The target was the CD44 antigen: MTGSMVTDKRLKDLNITCRYGGVFHVEKNGRYSISRTEAADLCKAFNSTLPTMAQMEKALSIGFETCRYGFIEGHVVIPRIHPNSICAANNTGVYILTSNTSQYDTYCFNASAPPEEDCTSVTQLPNAFEGPITIMT

The starting antibody Fv, with its heavy chain (HC) and light chain (LC) each numbered sequentially, was: VH: QVQLQESGPGLVAPSQSLSITCTVSGFKLKDNYINWVRQPPGKGLEWLGMIWADGDTYYNSALKSRLSISKDNSKSQVFLKMNSLHTDDTARYYCARFGTTDSAYWGQGTTLTVSS VL: DIVLTQSPASLSASVGETVTITCRASGNIKKFIAWYQQKQGKSPQLLVYYASLLADGVPSRFSGSGSGTQYSLKINSLQPEDFGSYYCQHYYGYRATFGGGTKLEIK

Predicted structure:
Amino acid sequence: MTGSMVTDKRLKDLNITCRYGGVFHVEKNGRYSISRTEAADLCKAFNSTLPTMAQMEKALSIGFETCRYGFIEGHVVIPRIHPNSICAANNTGVYILTSNTSQYDTYCFNASAPPEEDCTSVTQLPNAFEGPITIMT
Amino acid sequence: QVQLQESGPGLVAPSQSLSITCTVSGFKLKDNYINWVRQPPGKGLEWLGMIWADGDTYYNSALKSRLSISKDNSKSQVFLKMNSLHTDDTARYYCARFGTTDSAYWGQGTTLTVSS
Amino acid sequence: DIVLTQSPASLSASVGETVTITCRASGNIKKFIAWYQQKQGKSPQLLVYYASLLADGVPSRFSGSGSGTQYSLKINSLQPEDFGSYYCQHYYGYRATFGGGTKLEIK
């Protein structure tokens, strides 16, 4: 195994949240490590797409918030209900990051999910990536 | 600068239909939701319905059978249609963006009078 | 639809007094409630959102509180410019509704 190919084929630990109107947060390997191009492919592995702003705002309106930046269609956002100085600098609503050329987490939308809060566990998915995947909730 | 402006017919006969246009600027309808609210003279605010950025619509259950909300993203316009008007539909009609953020933006409203 | 029962319907108070307006929801709205002030002939103005957060530029004498199905707006040290109508409004989920309103008159 060459050093140049190893990083793409290694274990990926995926942490996901409850789904809120089908919207959820995905973190790879415990850190901001997803590029915009990877984000769409990652959501596809969950039979999901990047959320639209409408889908994210609907999720916010039923209780979805995180303290993590992640991709949606066209933006990098963080959904905030409670103001918190270390989460989007006390902003509330769907806060849009104005400079987003780095790596982040991603949000995903599953159209087949229940319409409100769904905190049921997600079973392991078929491996759509090279290398093993662990899904944690 | 965010702005919303309603335009409508002003006076309509009973049993006819209402069509009011909300023209927005300072934000894109493809990324934003719009609410419709009315206020009869001397009375309180009544939510009529909303349209989400993706086109999904939700209505006040008591009025749902008579209401239709649609939009044209390219013209930055949202449309409220109400059928089978009655004199009790006389009110000031507002479009507004509120409900999920720390901001609220309202139009100035347009008065509809339903009278024979 | 979630019904908001707002009370009192009218209220009369003197400058400097403290007043409280209440809003009871027919279902849990999880603090997704706003309070608006409306002066005669004007559009509503946002005072409070998410039950207790002040909108930008709103004086600190206004405060909101509550959870679940019961919420309130408090105005400390009432000023002459505070007279008008007040509305609670929920925005939980994909719908909104307004309370019946409270007309605040200054003695």
């Amino acid at each position: 195994m060459t050093g140049s190919m190893v990083t793409d084929k290694r274990l990926k630990d995926l942490n996901i949240t409850c789904r809120y109107g089908g919207v959820f947060h995905v973190e790879k390997n415990g850190r901001y490590s997803i590029s915009r191009t990877e984000a769409a492919d990652l959501c596809k592995a969950f039979n999901s797409t990047l959320p639209t702003m409408a889908q994210m705002e609907k999720a916010l309106s039923i209780g979805f918030e995180t303290c993590r930046y992640g991709f949606i269609e066209g933006h990098v956002v963080i959904p905030r209900i409670h103001p918190n100085s270390i989460c989007a600098a006390n902003n509330t609503g769907v806060y849009i990051l104005t400079s987003n050329t780095s790596q982040y987490d991603t949000y995903c939308f599953n159209a087949s999910a229940p319409p409100e809060e769904d905190c049921t566990s997600v079973t392991q998915l078929p491996n759509a990536f090279e290398g093993p995947i662990t899904i944690m909730t | 600068q965010v702005q919303l402006q309603e335009s409508g017919p002003g006076l309509v006969a009973p049993s006819q239909s209402l069509s009011i246009t909300c023209t927005v600027s300072g934000f894109k309808l493809k990324d934003n939701y719009i609410n419709w609210v009315r206020q009869p003279p001397g009375k309180g605010l009544e939510w009529l319905g909303m349209i989400w950025a993706d086109g999904d619509t939700y209505y006040n259950s008591a009025l749902k059978s008579r209401l239709s909300i649609s939009k044209d993203n390219s013209k930055s316009q949202v449309f409220l249609k109400m059928n089978s008007l009655h004199t009790d539909d006389t009110a000031r009609y507002y479009c507004a963006r509120f409900g999920t953020t720390d901001s609220a933006y309202w139009g100035q409203g347009t008065t509809l009078t339903v009278s024979s | 639809d979630i019904v908001l029962t707002q009370s009192p319907a009218s209220l009369s108070a003197s400058v400097g007094e403290t007043v409280t307006i209440t809003c009871r929801a027919s279902g849990n709205i999880k603090k997704f409630i706003a309070w608006y002030q409306q002066k005669q002939g004007k559009s509503p103005q946002l005072l409070v959102y998410y039950a207790s957060l002040l909108a930008d530029g709103v004086p600190s004498r206004f405060s909101g509180s509550g959870s679940g199905t019961q919420y309130s707006l408090k105005i400390n040290s009432l000023q002459p410019e505070d007279f008008g109508s007040y509305y609670c409004q929920h925005y939980y989920g994909y719908r909104a509704t307004f309370g019946g309103g409270t007309k605040l008159e200054i003695k």

All structures and binding outcomes here came from computation, and none was measured.

## Mutant 1: HC W52F

HC Trp52, in CDR-H2, lay against Glu57 and Lys58 on a helix of CD44. With W52F present, the binder's predicted hold tightened, and this mutant became the parent sequence. Phenylalanine kept the Glu57 contact and met the target's Ala54 instead of Lys58, while HC Asp54 lost its salt bridge to Lys58. The smaller ring may have fitted the helix well enough to outweigh that loss.

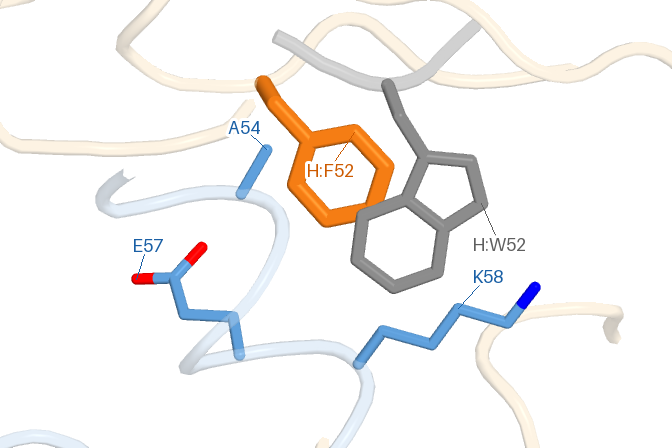
HC W52F is shown beside CD44 Ala54, Glu57 and Lys58, with the old side chain gray, the new one orange and target residues blue. Only one of the repeated predictions is pictured each time, with dashes for its possible hydrogen bonds; the text follows the consensus of the predictions, so the two can differ.

## Mutant 2: LC Y92I

LC Tyr92, in CDR-L3, rested on the target's Ile62 and hydrogen-bonded to its Glu116. Y92I likely made the antibody a far looser binder than the parent sequence, and was discarded. The mutant could not be placed reliably on CD44, so its contacts were unknown. Isoleucine has neither a ring nor a hydroxyl, and both may have mattered.

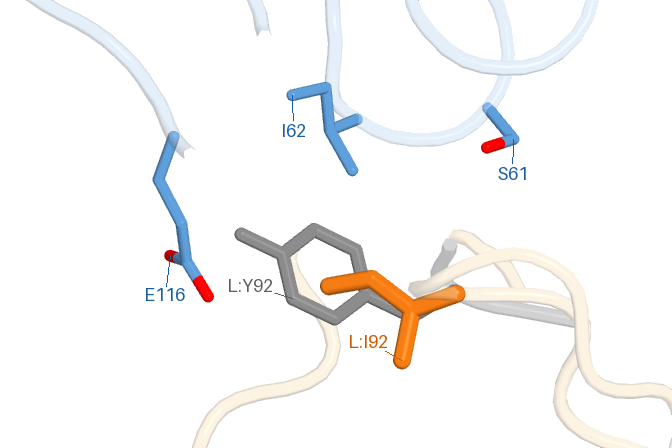
LC Y92I is overlaid on the parent's pose near CD44 Ser61, Ile62 and Glu116.

## Mutant 3: HC D54I

HC Asp54, in CDR-H2, sat against the target's Ala54. Probably, D54I left the antibody binding much less tightly, and aspartate was retained. No dependable model of the complex emerged. A branched, nonpolar residue may have disturbed the loop, since aspartate often supports tight turns.

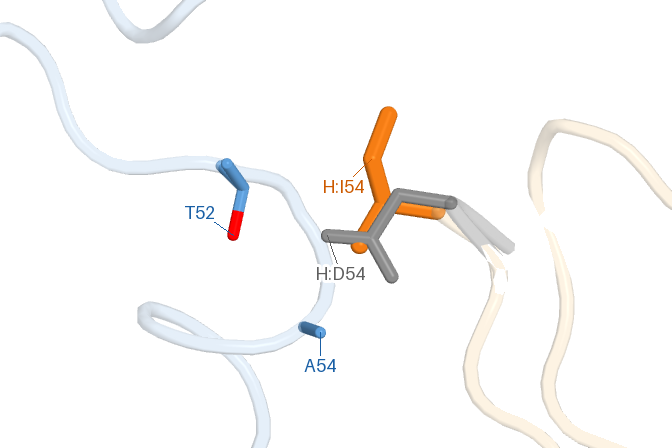
HC D54I is superimposed on the parent's pose beside CD44 Thr52 and Ala54.

## Mutant 4: HC D31R

HC Asp31, in CDR-H1, hydrogen-bonded to the target's His75 and packed against both His75 and Ile96, which lie in strands. The predicted consequence of D31R was much worse binding, and it was dropped. Arginine still hydrogen-bonded to His75 but gave up the packing. HC Asp54 regained its salt bridge to CD44 Lys58, yet HC Tyr33 left the target's Glu57 and HC Phe52 left its Ala54. The longer, positive side chain seemed to unsettle the surrounding interface.

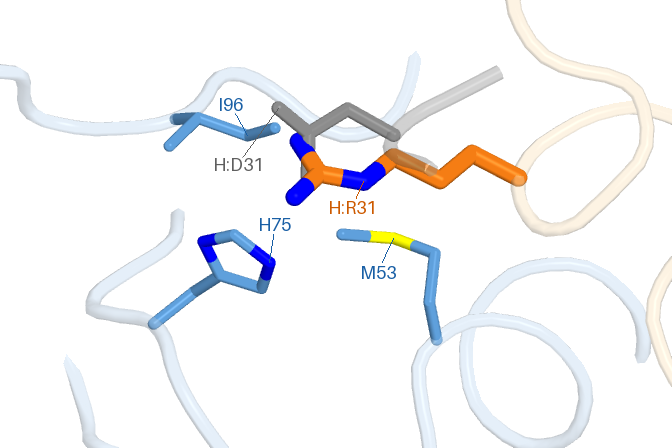
HC D31R is shown with CD44 Met53, His75 and Ile96.

## Mutant 5: HC D56I

HC Asp56, in CDR-H2, had no persistent contact with CD44 in the parent sequence. With D56I in place, the modelled hold loosened, so the parent stood. Isoleucine found no lasting partner either, leaving the result unexplained by direct contacts. Aspartate had formed a salt bridge with the target's Lys58 in the starting design, however, so its charge may still have helped.

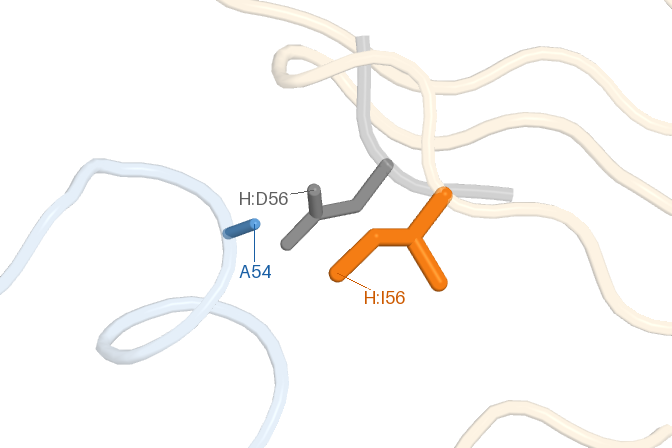
HC D56I is shown near CD44 Ala54.

## Mutant 6: LC Y49H

LC Tyr49, a framework residue, only grazed the target's loop residues Ile81, Pro83 and Thr92. Y49H likely produced a far looser binder and was not kept. Histidine brushed Thr92 alone, and HC Asp102 now packed against that same residue. Such faint contacts hardly explained so large an effect; tyrosine may also have braced the neighboring antibody loops.

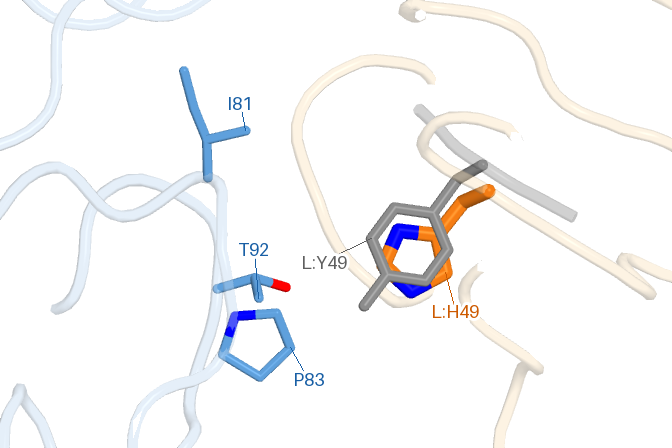
LC Y49H is shown with CD44 Ile81, Pro83 and Thr92.

## Mutant 7: HC D102Q

HC Asp102, in CDR-H3, hydrogen-bonded through its backbone to the target's Thr92. Probably, D102Q left the antibody binding more tightly, and it joined W52F in the parent sequence. Glutamine preserved the backbone bond, added hydrogen bonds to the backbone and side chain of Thr92, and packed against it. Its extra reach and its amide, which both donates and accepts hydrogen bonds, plausibly suited this polar loop.

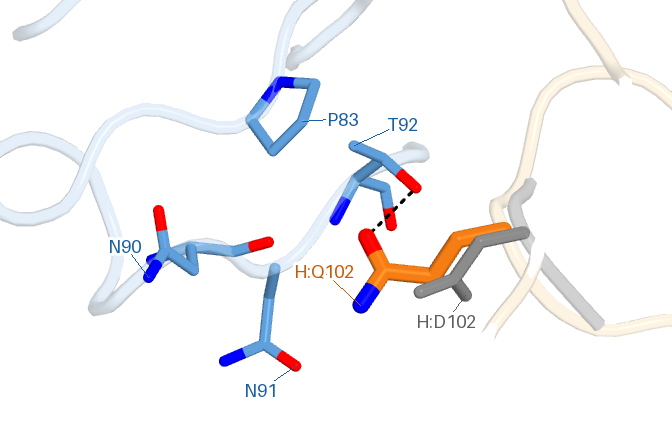
HC D102Q is shown among CD44 Pro83, Asn90, Asn91 and Thr92.

## Mutant 8: LC Y92F

Y92F removed just the hydroxyl of LC Tyr92, which contacted the target's Ile62 and hydrogen-bonded to its Glu116. Computed binding worsened, and tyrosine stayed. Phenylalanine remained on Ile62 but could not bond to Glu116. This pointed to a contribution from the hydroxyl, while the larger penalty with isoleucine suggested that the ring mattered too.

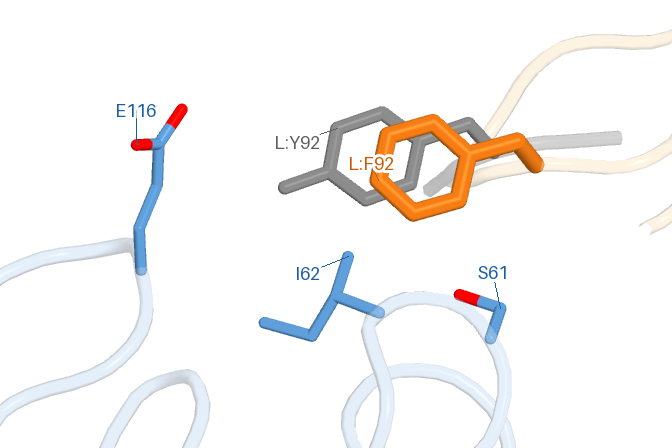
LC Y92F is shown beside CD44 Ser61, Ile62 and Glu116.

## Mutant 9: HC T100P

HC Thr100, in CDR-H3, leaned on Leu60 and Ser61 of the target's helix. With T100P present, the predicted hold was about the same, and the parent sequence was unchanged. Proline touched Leu60 but no longer Ser61. A compact side chain against Leu60 was apparently sufficient.

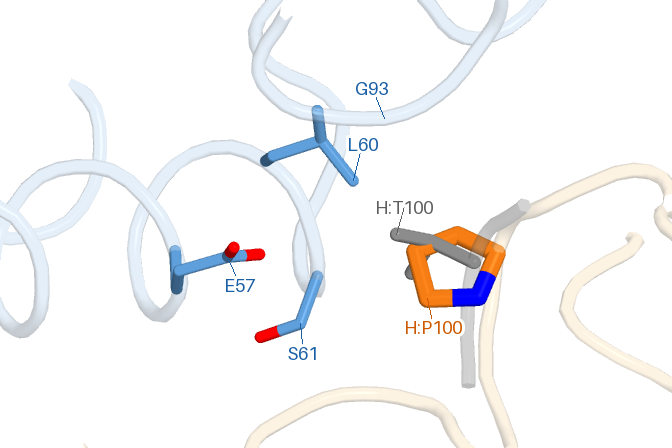
HC T100P is shown with CD44 Glu57, Leu60, Ser61 and Gly93.

## Mutant 10: LC Y94L

LC Tyr94, in CDR-L3, lay against the target's Lys58. Y94L likely made the antibody a tighter binder, and it was added to the parent sequence. Leucine packed instead against CD44 Glu57 and Ser61, and its backbone hydrogen-bonded to Ser61. The smaller side chain may have let the loop settle closer to the helix.

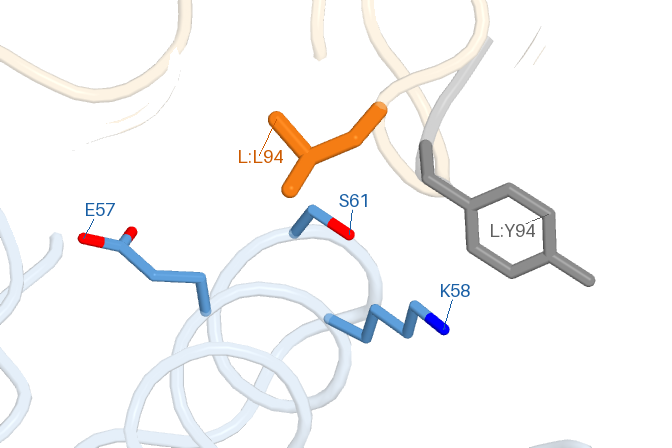
LC Y94L is shown against CD44 Glu57, Lys58 and Ser61.

## Mutant 11: HC T101Y

HC Thr101, in CDR-H3, made only glancing contact with the target's Thr92 and Gly93. Probably, T101Y left the antibody binding about as tightly as before, and it was not adopted. Tyrosine packed against CD44 Leu60 and Gly93, but HC Thr100 lost touch with the target's Ser61. The gain and the loss may have cancelled.

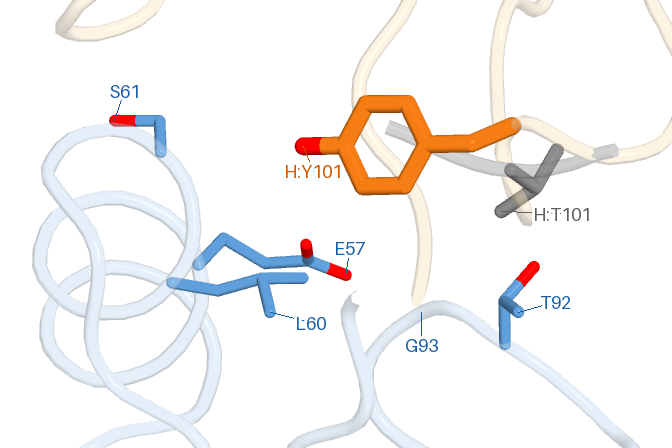
HC T101Y is shown among CD44 Glu57, Leu60, Ser61, Thr92 and Gly93.

## Mutant 12: LC G93R

LC Gly93, in CDR-L3, hydrogen-bonded through its backbone to the backbone and side chain of the target's Ser61. Under G93R, predicted binding held roughly steady, and glycine remained. Arginine kept the bond between backbones but lost the one to the serine side chain. It also packed on CD44 Ile62 and formed a salt bridge with Glu116, which perhaps compensated.

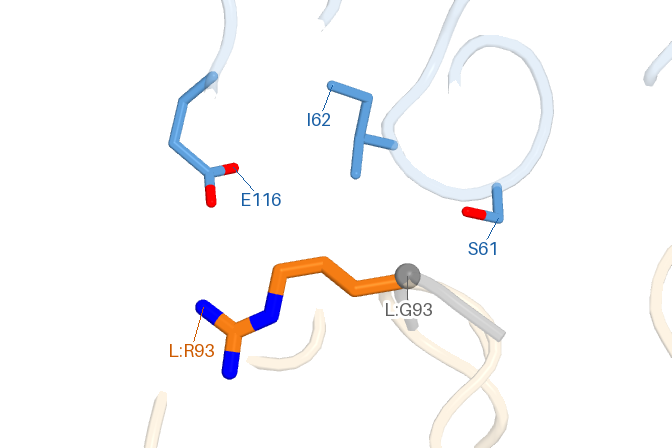
LC G93R is shown with CD44 Ser61, Ile62 and Glu116.

## Mutant 13: HC D31F

In the current parent sequence, HC Asp31 hydrogen-bonded to the target's His75 and touched its Ile96. With D31F present, the modelled hold loosened, and the mutation was set aside. Phenylalanine rested on His75 without the hydrogen bond or the Ile96 contact. Arginine had also lost Ile96, suggesting that a short, acidic residue fitted here better than a bulky one.

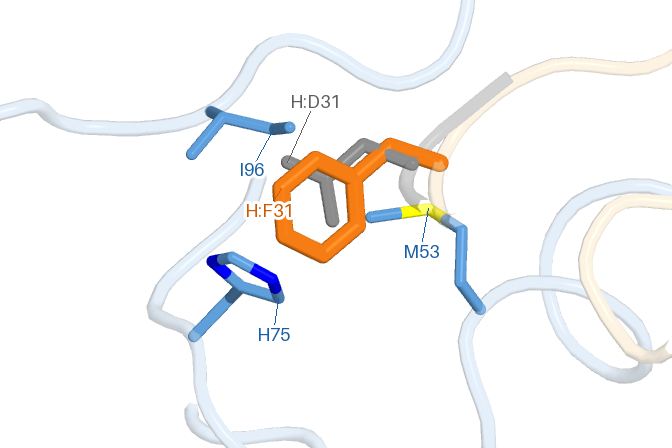
HC D31F is shown near CD44 Met53, His75 and Ile96.

## Mutant 14: LC G93L

G93L placed leucine at LC Gly93, whose backbone hydrogen-bonded to the target's Ser61. It likely made the antibody a far looser binder, and was rejected. Leucine reached CD44 Ile62, as arginine had, but lost all hydrogen bonding to Ser61 and could offer no salt bridge. Nonpolar packing alone seemed a poor exchange for the backbone bonds.

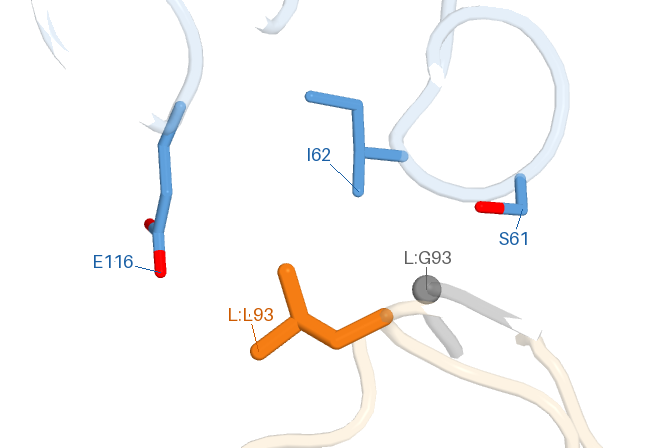
LC G93L is shown beside CD44 Ser61, Ile62 and Glu116.

## The resulting design

The best design carried HC W52F + HC D102Q + LC Y94L. It had a confidently modelled interface and was predicted to bind far better than the starting antibody.

Its sequence was: VH: QVQLQESGPGLVAPSQSLSITCTVSGFKLKDNYINWVRQPPGKGLEWLGMIFADGDTYYNSALKSRLSISKDNSKSQVFLKMNSLHTDDTARYYCARFGTTQSAYWGQGTTLTVSS VL: DIVLTQSPASLSASVGETVTITCRASGNIKKFIAWYQQKQGKSPQLLVYYASLLADGVPSRFSGSGSGTQYSLKINSLQPEDFGSYYCQHYYGLRATFGGGTKLEIK

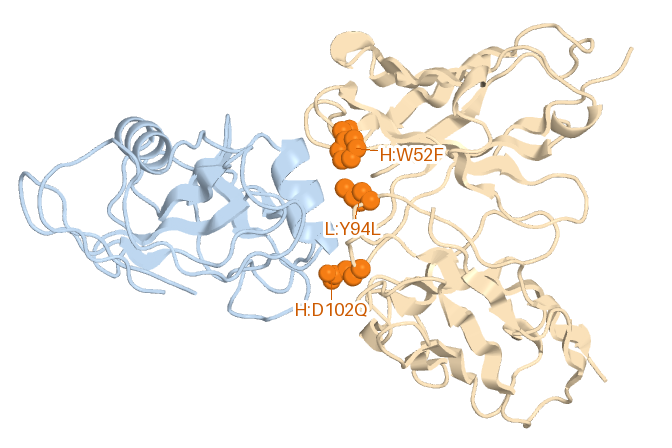
The whole final complex is shown with CD44 pale blue, the antibody pale orange and the mutated side chains as orange spheres.

## What CD44 asked of a binder

The predictions favored close packing along the target's helical stretch from Met53 to Ile62, with phenylalanine over tryptophan at HC 52 and leucine over tyrosine at LC 94. Glycine at LC 93 supplied backbone hydrogen bonds to CD44 Ser61. HC Tyr33, HC Ala53, LC Phe32 and LC Tyr50 also lined the interface but were never varied.

Around that stretch, the models favored well-matched polar groups: glutamine at HC 102 for the target's Thr92, tyrosine at LC 92 for its Ile62 and Glu116, and aspartate at HC 31 for its His75. They also favored keeping HC Asp54, HC Asp56, which paired with CD44 Lys58 in the final model, and the framework residue LC Tyr49.

Proline at HC 100, tyrosine at HC 101 and arginine at LC 93 were tolerated without predicted gain. The predictions argued against bulk at HC 31, against nonpolar replacements for the CDR-H2 aspartates, and against giving up the hydrogen bonds to the target's Ser61 or Glu116 for packing alone.